# Designing an antibody Fv against alkylmercury lyase

The target is alkylmercury lyase from Micrococcaceae: MTDYELRVIEGCPNTVPALSLFRSALEAAGLPVKRLRVRVVTSERDAQELGFQGSSSFIAAGKDLFPVVPVPAVSCRVYPSAGKMAGVPAFGSLLAAMLESGQEA

The starting Fv, numbered sequentially along each chain: VH: EVQLVQSGAEVKKPGESLKISCKGSGYTFTDSIMHWVRQAPGQRLEWMGSIYPALGLTAYNQKFKDRFVFSLDTSVSTAYLQISSLKAEDTAVYYCARSETIPYDYWGQGTTVTVSS VL: DIQMTQSPSSVSASVGDRVTITCSASQGSYSDLNWYQQKPGKAPKLLIYHASTLQSGVPSRFSGSGSGTDFTLTISSLQPEDFATYYCQYFYGDTETFGGGTKLEIK

Here is the predicted structure of the unmutated complex.
Amino acid sequence: MTDYELRVIEGCPNTVPALSLFRSALEAAGLPVKRLRVRVVTSERDAQELGFQGSSSFIAAGKDLFPVVPVPAVSCRVYPSAGKMAGVPAFGSLLAAMLESGQEA
Amino acid sequence: EVQLVQSGAEVKKPGESLKISCKGSGYTFTDSIMHWVRQAPGQRLEWMGSIYPALGLTAYNQKFKDRFVFSLDTSVSTAYLQISSLKAEDTAVYYCARSETIPYDYWGQGTTVTVSS
Amino acid sequence: DIQMTQSPSSVSASVGDRVTITCSASQGSYSDLNWYQQKPGKAPKLLIYHASTLQSGVPSRFSGSGSGTDFTLTISSLQPEDFATYYCQYFYGDTETFGGGTKLEIK
């Protein structure tokens, strides 16, 4: 059973859109939306311990679905989306990443 | 059953303030995202922003960042939209809607706000 | 900024007709979209989410298709209760944008 988690910080404007997106992707994949956990990262120590790559990070089975060169930080994160940067990934990219992650189990 | 019940219609003058309530029932209030959507007369729906009650996290459409404030009273399962320094162009129907498993599956009945001198 | 072009802005049709409504976004890839029905003086009612998933209780004559930037709502055989205004809602990145609406009227 894959555990899903959204890691956020307060003050990033993309956190609620990220939560909405993750829930929508879980529903589209036929996965239980209520099992999604939301973790607020409050310190640089927590960010380093989690390998947190900025808010918001989409986690499946403890692993970032969009891995980058790790620079852990309590900061707002951007994703490439249709030739620009956005605070969340595209819906289809998130869904594809989740489905690929489930196949590794 | 899930219900969102909004406060009643408001008639206001420019410069005044108001606070619209949206009370949720039939579900765990903190599990859902609450959205605010407005519709000016004869116009399209417009997303104003959202709030996640479990953590008090907010997101605002940049157009509405200045005079519009979302808040909560989770003890009574109620979300609020506060509008300050009302202008005539704030005349609209204001809706709340929730997302949990299914996005925007339940809507409040709307609160009609009329701002005129 | 995402621009949503919803077409047509209005359509006159008869009971039993097939009607197609489209929404096109100015940009996006693998994006998500909902469809709503709104009757005068009422809140919108969700018809379809994730572009093609029919909401519980919505008649099977409604269907949705499309992905990326181009999406279609189809009503296969209009009923008297289907005369309303229809809106799409497009989700791209951290924004949500409604289409301009399609008013479906009895001919």

All structures and binding outcomes here are computed predictions, not measurements.

Step 1. Heavy-chain L57E and light-chain D32E together are predicted to strengthen binding greatly, and this variant becomes the incumbent. In CDR-H2, Leu57 rested against target Glu10, whereas Glu57 hydrogen-bonds to the backbone of target Gly11 and lies against Gly11 and Thr15. A polar tip plausibly suits this loop's exposed backbone. In CDR-L1, the longer Glu32 keeps target Phe91 and also reaches Ser24. Some contacts go, including a backbone hydrogen bond from light-chain Tyr30 to target Gly92. Neither swap can be credited alone.

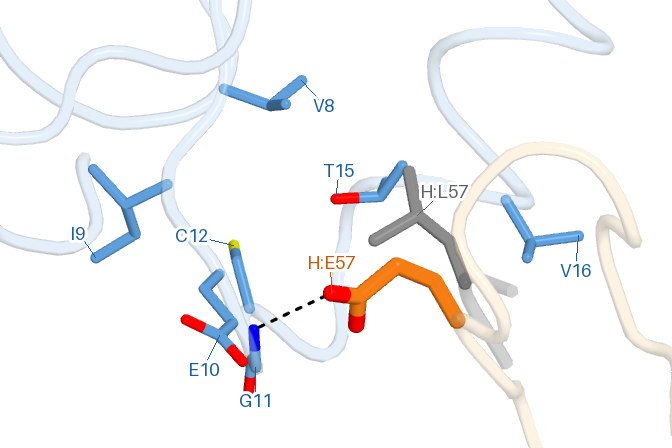
Heavy-chain L57E beside target Glu10, Gly11 and Thr15, with the old side chain gray, the new one orange and target residues blue. Only one of the repeated predictions is pictured each time, with dashes for its possible hydrogen bonds; the text follows the consensus of the predictions, so the two can differ.

Step 2. With heavy-chain I33L/L55F, computed binding goes down sharply. In the incumbent, Ile33 of CDR-H1 sits against Val16, Leu19 and Ser20 on a target helix, and Leu55 of CDR-H2 meets target Val40. The variant cannot be placed reliably, so its contacts are unknown. Altered branching or a bulky ring may spoil these hydrophobic fits.

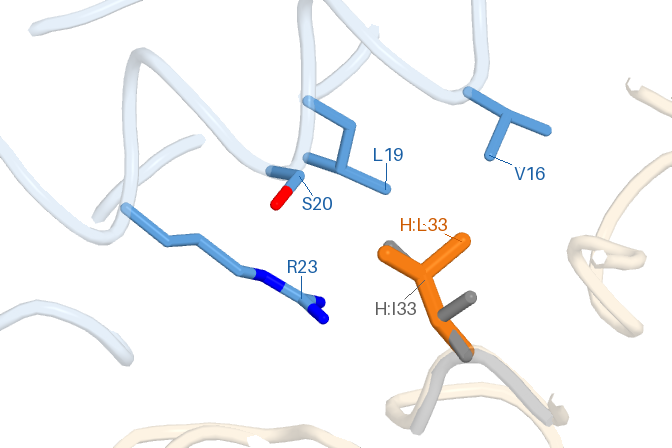
Heavy-chain I33L with target Val16, Leu19, Ser20 and Arg23.

Step 3. Heavy-chain D31Q/T58M is predicted to weaken binding severely. Asp31 in CDR-H1 makes a backbone hydrogen bond to target Arg23, while Thr58 in CDR-H2 only grazes target Pro13 and Val16. No dependable pose emerges. Glutamine could keep a backbone bond but gives up a negative charge near the arginine, which is one possible cost.

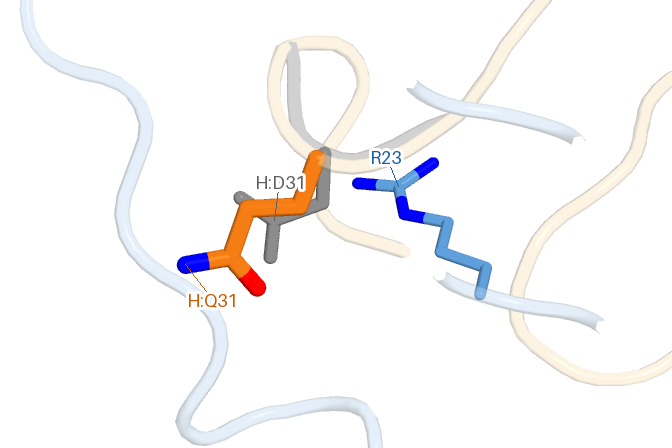
Heavy-chain D31Q near target Arg23, with the variant laid onto the earlier design's pose.

Step 4. Heavy-chain E100I and light-chain D94N send computed binding far down. In CDR-H3, Glu100 brushed target Arg23 and Lys34, and Ile100 brushes only Arg23. In CDR-L3, Asn94 leans on target Pro17 just as Asp94 did. Two negative charges disappear, but the contacts change too little to explain the drop.

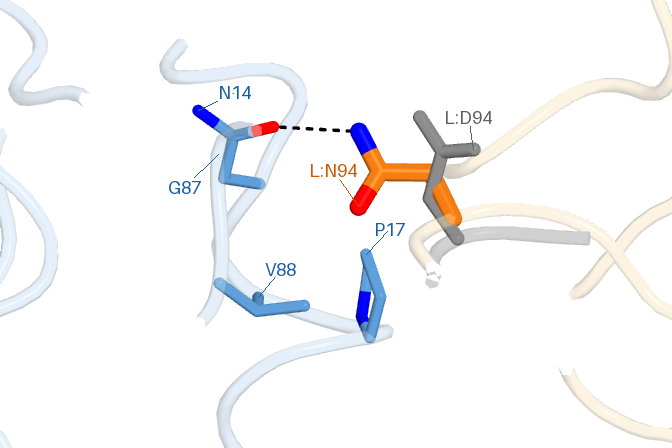
Light-chain D94N with target Asn14, Pro17, Gly87 and Val88.

Step 5. Light-chain Y30W/E32Y/H50N is predicted to weaken binding by a wide margin. The incumbent's Tyr30 and Glu32 both touch target Phe91, and Glu32 also meets Ser24. His50 in CDR-L2 lies against target Ser24 and Glu27, hydrogen-bonding to the latter. The variant's placement is uncertain. Two larger rings may crowd CDR-L1, or the shorter asparagine may miss Glu27.

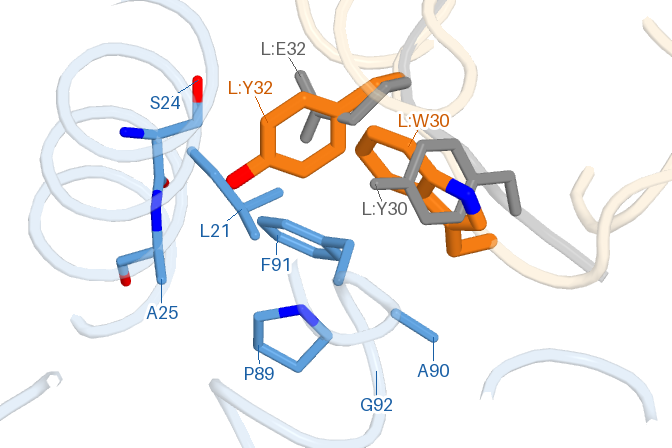
Light-chain Y30W/E32Y near target Ser24 and Phe91, with the variant laid onto the earlier design's pose.

Step 6. Computed binding goes down with heavy-chain E57N/T58K and light-chain Y49F. Yet Asn57 keeps the hydrogen bond to the backbone of target Gly11 and adds bonds to the Ile9 backbone and to Thr15. Light-chain His50 gains one to target Ser24. Lys58 and the framework residue Phe49 stay peripheral, like their predecessors. These contacts do not account for the loss, and they show that extra hydrogen bonds need not improve a prediction.

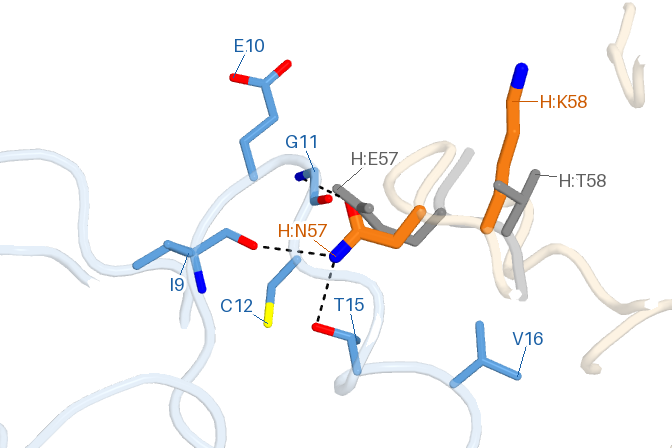
Heavy-chain E57N/T58K beside target Ile9, Gly11, Thr15 and Val16.

Step 7. Heavy-chain Y52M/L55P is predicted to weaken binding drastically. These CDR-H2 positions cover nonpolar target residues, with Tyr52 on Leu19 and Leu55 on Val40. The variant finds no trustworthy arrangement on the target. Methionine lacks tyrosine's rigid, flat face, and proline restricts the backbone, so either could unsettle the loop.

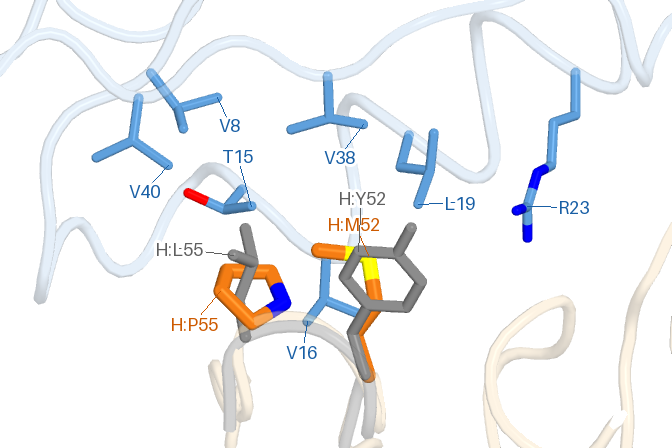
Heavy-chain Y52M/L55P with target Leu19, Val38 and Val40.

Step 8. For heavy-chain Y52H/T58D, computed binding falls steeply, and no reliable complex results. Histidine offers target Leu19 a smaller, more polar ring than Tyr52 does. Aspartate puts a charge where Thr58 skimmed the nonpolar target residues Pro13 and Val16. Either mismatch could contribute.

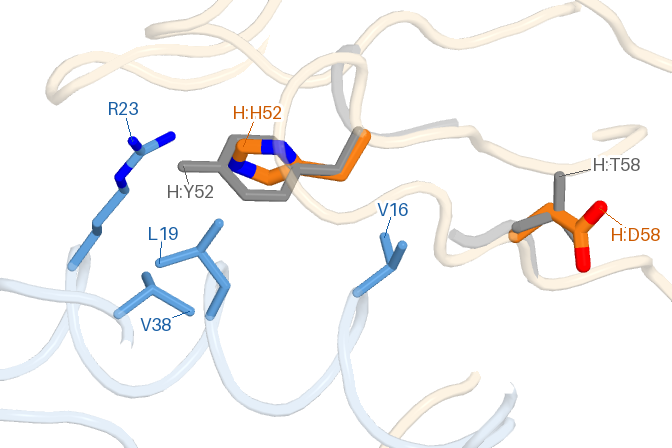
Heavy-chain Y52H/T58D near target Val16 and Leu19, with the variant laid onto the earlier design's pose.

Step 9. Pairing heavy-chain L55F with light-chain E32L is predicted to weaken binding greatly. Phenylalanine again replaces the leucine that meets target Val40, while Leu32 removes the carboxylate beside target Ser24 and Phe91. The pose is too uncertain to read. L55F also featured in step 2, which casts suspicion on it without isolating it.

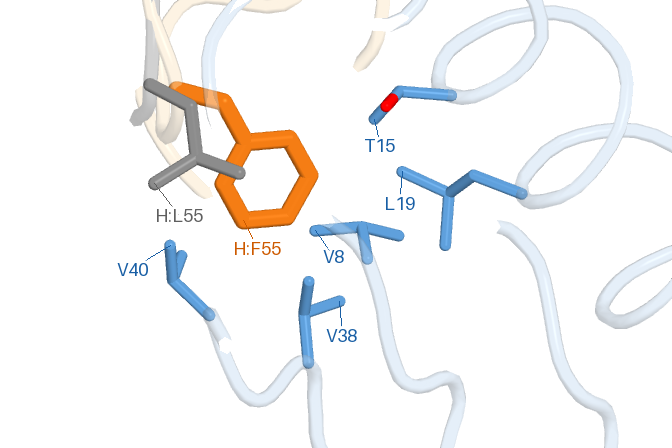
Heavy-chain L55F near target Val38 and Val40, with the variant laid onto the earlier design's pose.

Step 10. With heavy-chain E100I/P103H and light-chain F91Y, computed binding goes up, and the variant takes over as incumbent. Where Glu100 only brushed target Arg23, Ile100 hydrogen-bonds to it through the backbone. Heavy-chain Pro103 and light-chain Phe91 had no steady contacts, but His103 grazes target Glu27, and Tyr91 grazes Pro17 and Ser20. The unchanged heavy-chain Thr101 gains a backbone hydrogen bond to target Ser20 and contacts with Arg23 and Ser24.

CDR-H3 thus appears to settle closer to the helix, although light-chain Glu32 loses target Phe91 and His50 loses its packing against Ser24 and Glu27. E100I was also part of the large drop in step 4, so either its effect depends on its partners or D94N was the costly swap there.

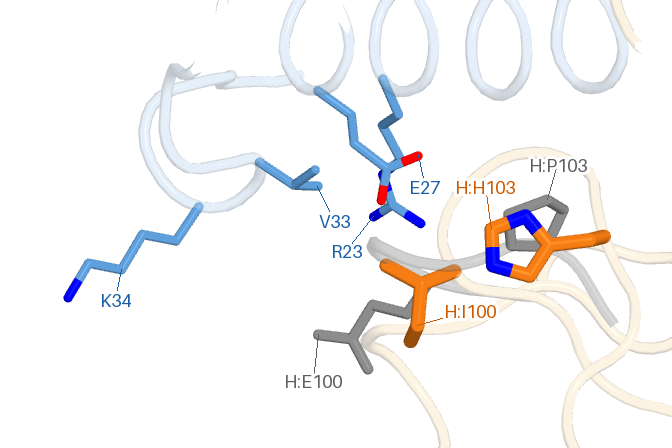
Heavy-chain E100I/P103H with target Arg23, Glu27, Val33 and Lys34.

Step 11. Heavy-chain Y52L/L55W is predicted to weaken binding heavily against the new incumbent. The swaps shrink the side chain on target Leu19 and enlarge the one on Val40, and the Fv is left without a credible pose. Both replacements are hydrophobic, which suggests that this patch needs a particular shape as well as nonpolar surface.

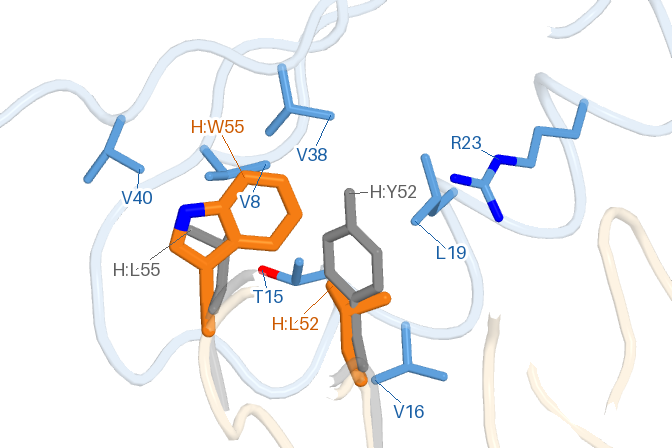
Heavy-chain Y52L/L55W with target Leu19, Val38 and Val40.

Step 12. Computed binding drops a long way with heavy-chain E57K/I102Q and light-chain Y91N. In the incumbent, Glu57 touches target Glu10 and Thr15 and bonds to the Gly11 backbone, Ile102 in CDR-H3 rests on target Ser20 and Ser24, and Tyr91 is marginal. The variant's position is unresolved. Lysine cannot accept a hydrogen bond as glutamate can, and glutamine gives up isoleucine's compact nonpolar surface, so there are several possible causes.

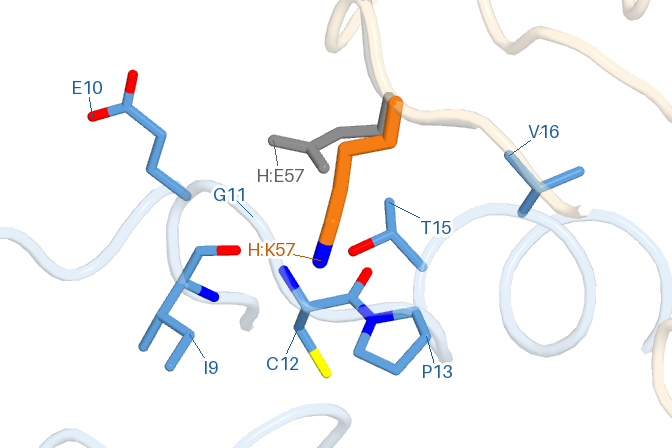
Heavy-chain E57K beside target Glu10, Gly11 and Thr15, with the variant laid onto the earlier design's pose.

Step 13. Heavy-chain S32R/T58D/T101S is predicted to weaken binding markedly. The Fv adopts a different pose, with Arg32, Asp58 and Ser101 hydrogen-bonding to the backbones of target Val69, Gly83 and Cys76, respectively. Previously, Ser32 in CDR-H1 and Thr58 made only glancing contact, while Thr101 engaged target Ser20, Arg23, Ser24 and Glu27. The new bonds apparently fail to make up for losing that hold on the helix.

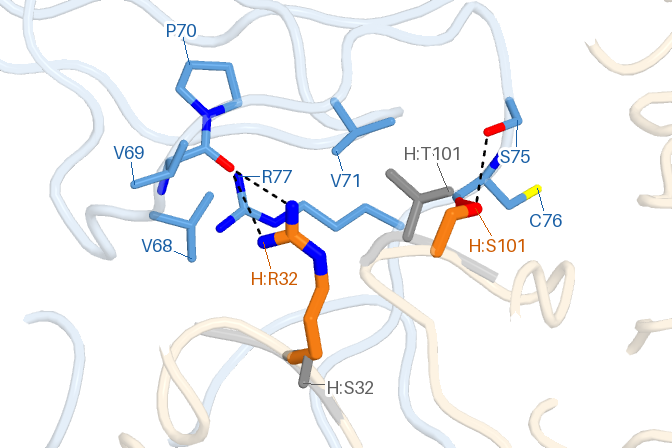
Heavy-chain T101S/S32R near target Val69 and Cys76, with the old binder laid onto the new pose.

Step 14. Heavy-chain Y52F/T58V lowers computed binding sharply and yields no convincing pose. Both swaps are conservative: the ring on target Leu19 loses its hydroxyl, and the residue skimming target Pro13 and Val16 trades a hydroxyl for a methyl. The incumbent's contacts offer no clear explanation. Tyr52 did hydrogen-bond to target Arg23 in the starting design, so its hydroxyl may matter.

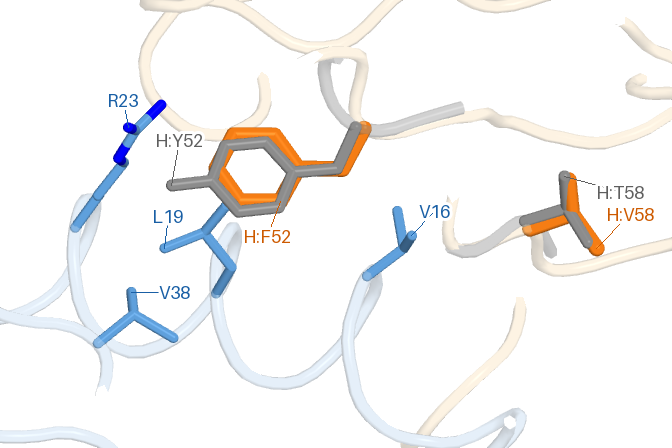
Heavy-chain Y52F/T58V with target Val16, Leu19, Arg23 and Val38.

Step 15. Heavy-chain Y52H/E57V is predicted to weaken binding greatly, again with no well-defined complex. Histidine reduces the ring available to target Leu19, and valine's side chain cannot reproduce the hydrogen bond from Glu57 to the target's Gly11 backbone. Both CDR-H2 contacts may suffer, and the incumbent stays.

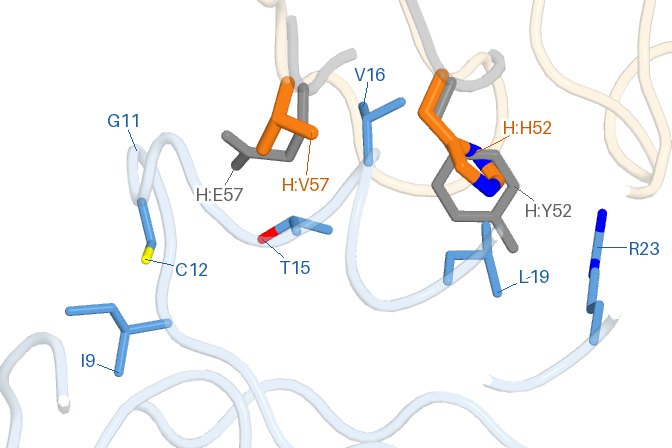
Heavy-chain E57V/Y52H near target Gly11, Thr15 and Leu19, with the variant laid onto the earlier design's pose.

The best design comes from step 10 and carries heavy-chain L57E/E100I/P103H and light-chain D32E/F91Y. Its predicted binding is far stronger than the starting design's, and its interface is modelled with moderate confidence.

Its sequence is: VH: EVQLVQSGAEVKKPGESLKISCKGSGYTFTDSIMHWVRQAPGQRLEWMGSIYPALGETAYNQKFKDRFVFSLDTSVSTAYLQISSLKAEDTAVYYCARSITIHYDYWGQGTTVTVSS VL: DIQMTQSPSSVSASVGDRVTITCSASQGSYSELNWYQQKPGKAPKLLIYHASTLQSGVPSRFSGSGSGTDFTLTISSLQPEDFATYYCQYYYGDTETFGGGTKLEIK

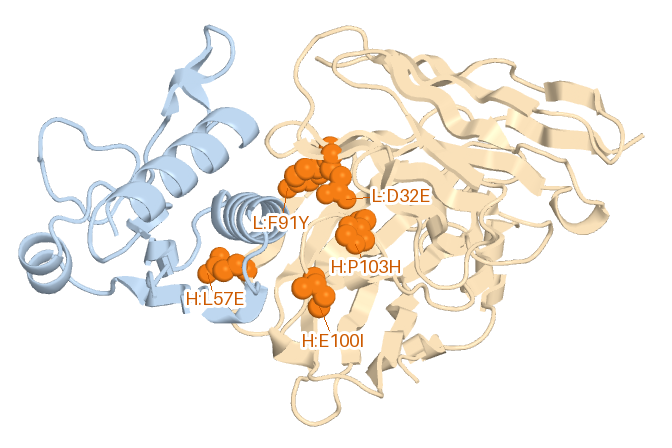
The final complex, with the target pale blue, the binder pale orange and side chains that differ from the start as orange spheres.

The predictions favor a binder that follows the target helix from Thr15 to Glu27, chiefly with its heavy chain. There they favor aliphatic Ile33 against target Val16, Leu19 and Ser20, aromatic Tyr52 on Leu19, and medium-sized, nonpolar Leu55 on Val40. A hydrogen-bond acceptor, Glu57, suits the target loop at Gly11. Heavy-chain Asp31 and Ile100 hold target Arg23 through their backbones, while the beta-branched Thr101 and Ile102 fit against Ser20 and Ser24. On the light chain, polar His50 bonds to target Glu27 and Asp94 rests on Pro17.

The predictions argue against replacing heavy-chain Tyr52, putting a ring at heavy-chain 55, or adding hydrogen bonds at the expense of the pose on the helix. Variants that changed heavy-chain Thr58, or moved away from heavy-chain Glu57 or light-chain Glu32, also all lost computed binding. Because every swap came with others, these preferences are inferred from combinations and remain unproven for any single position.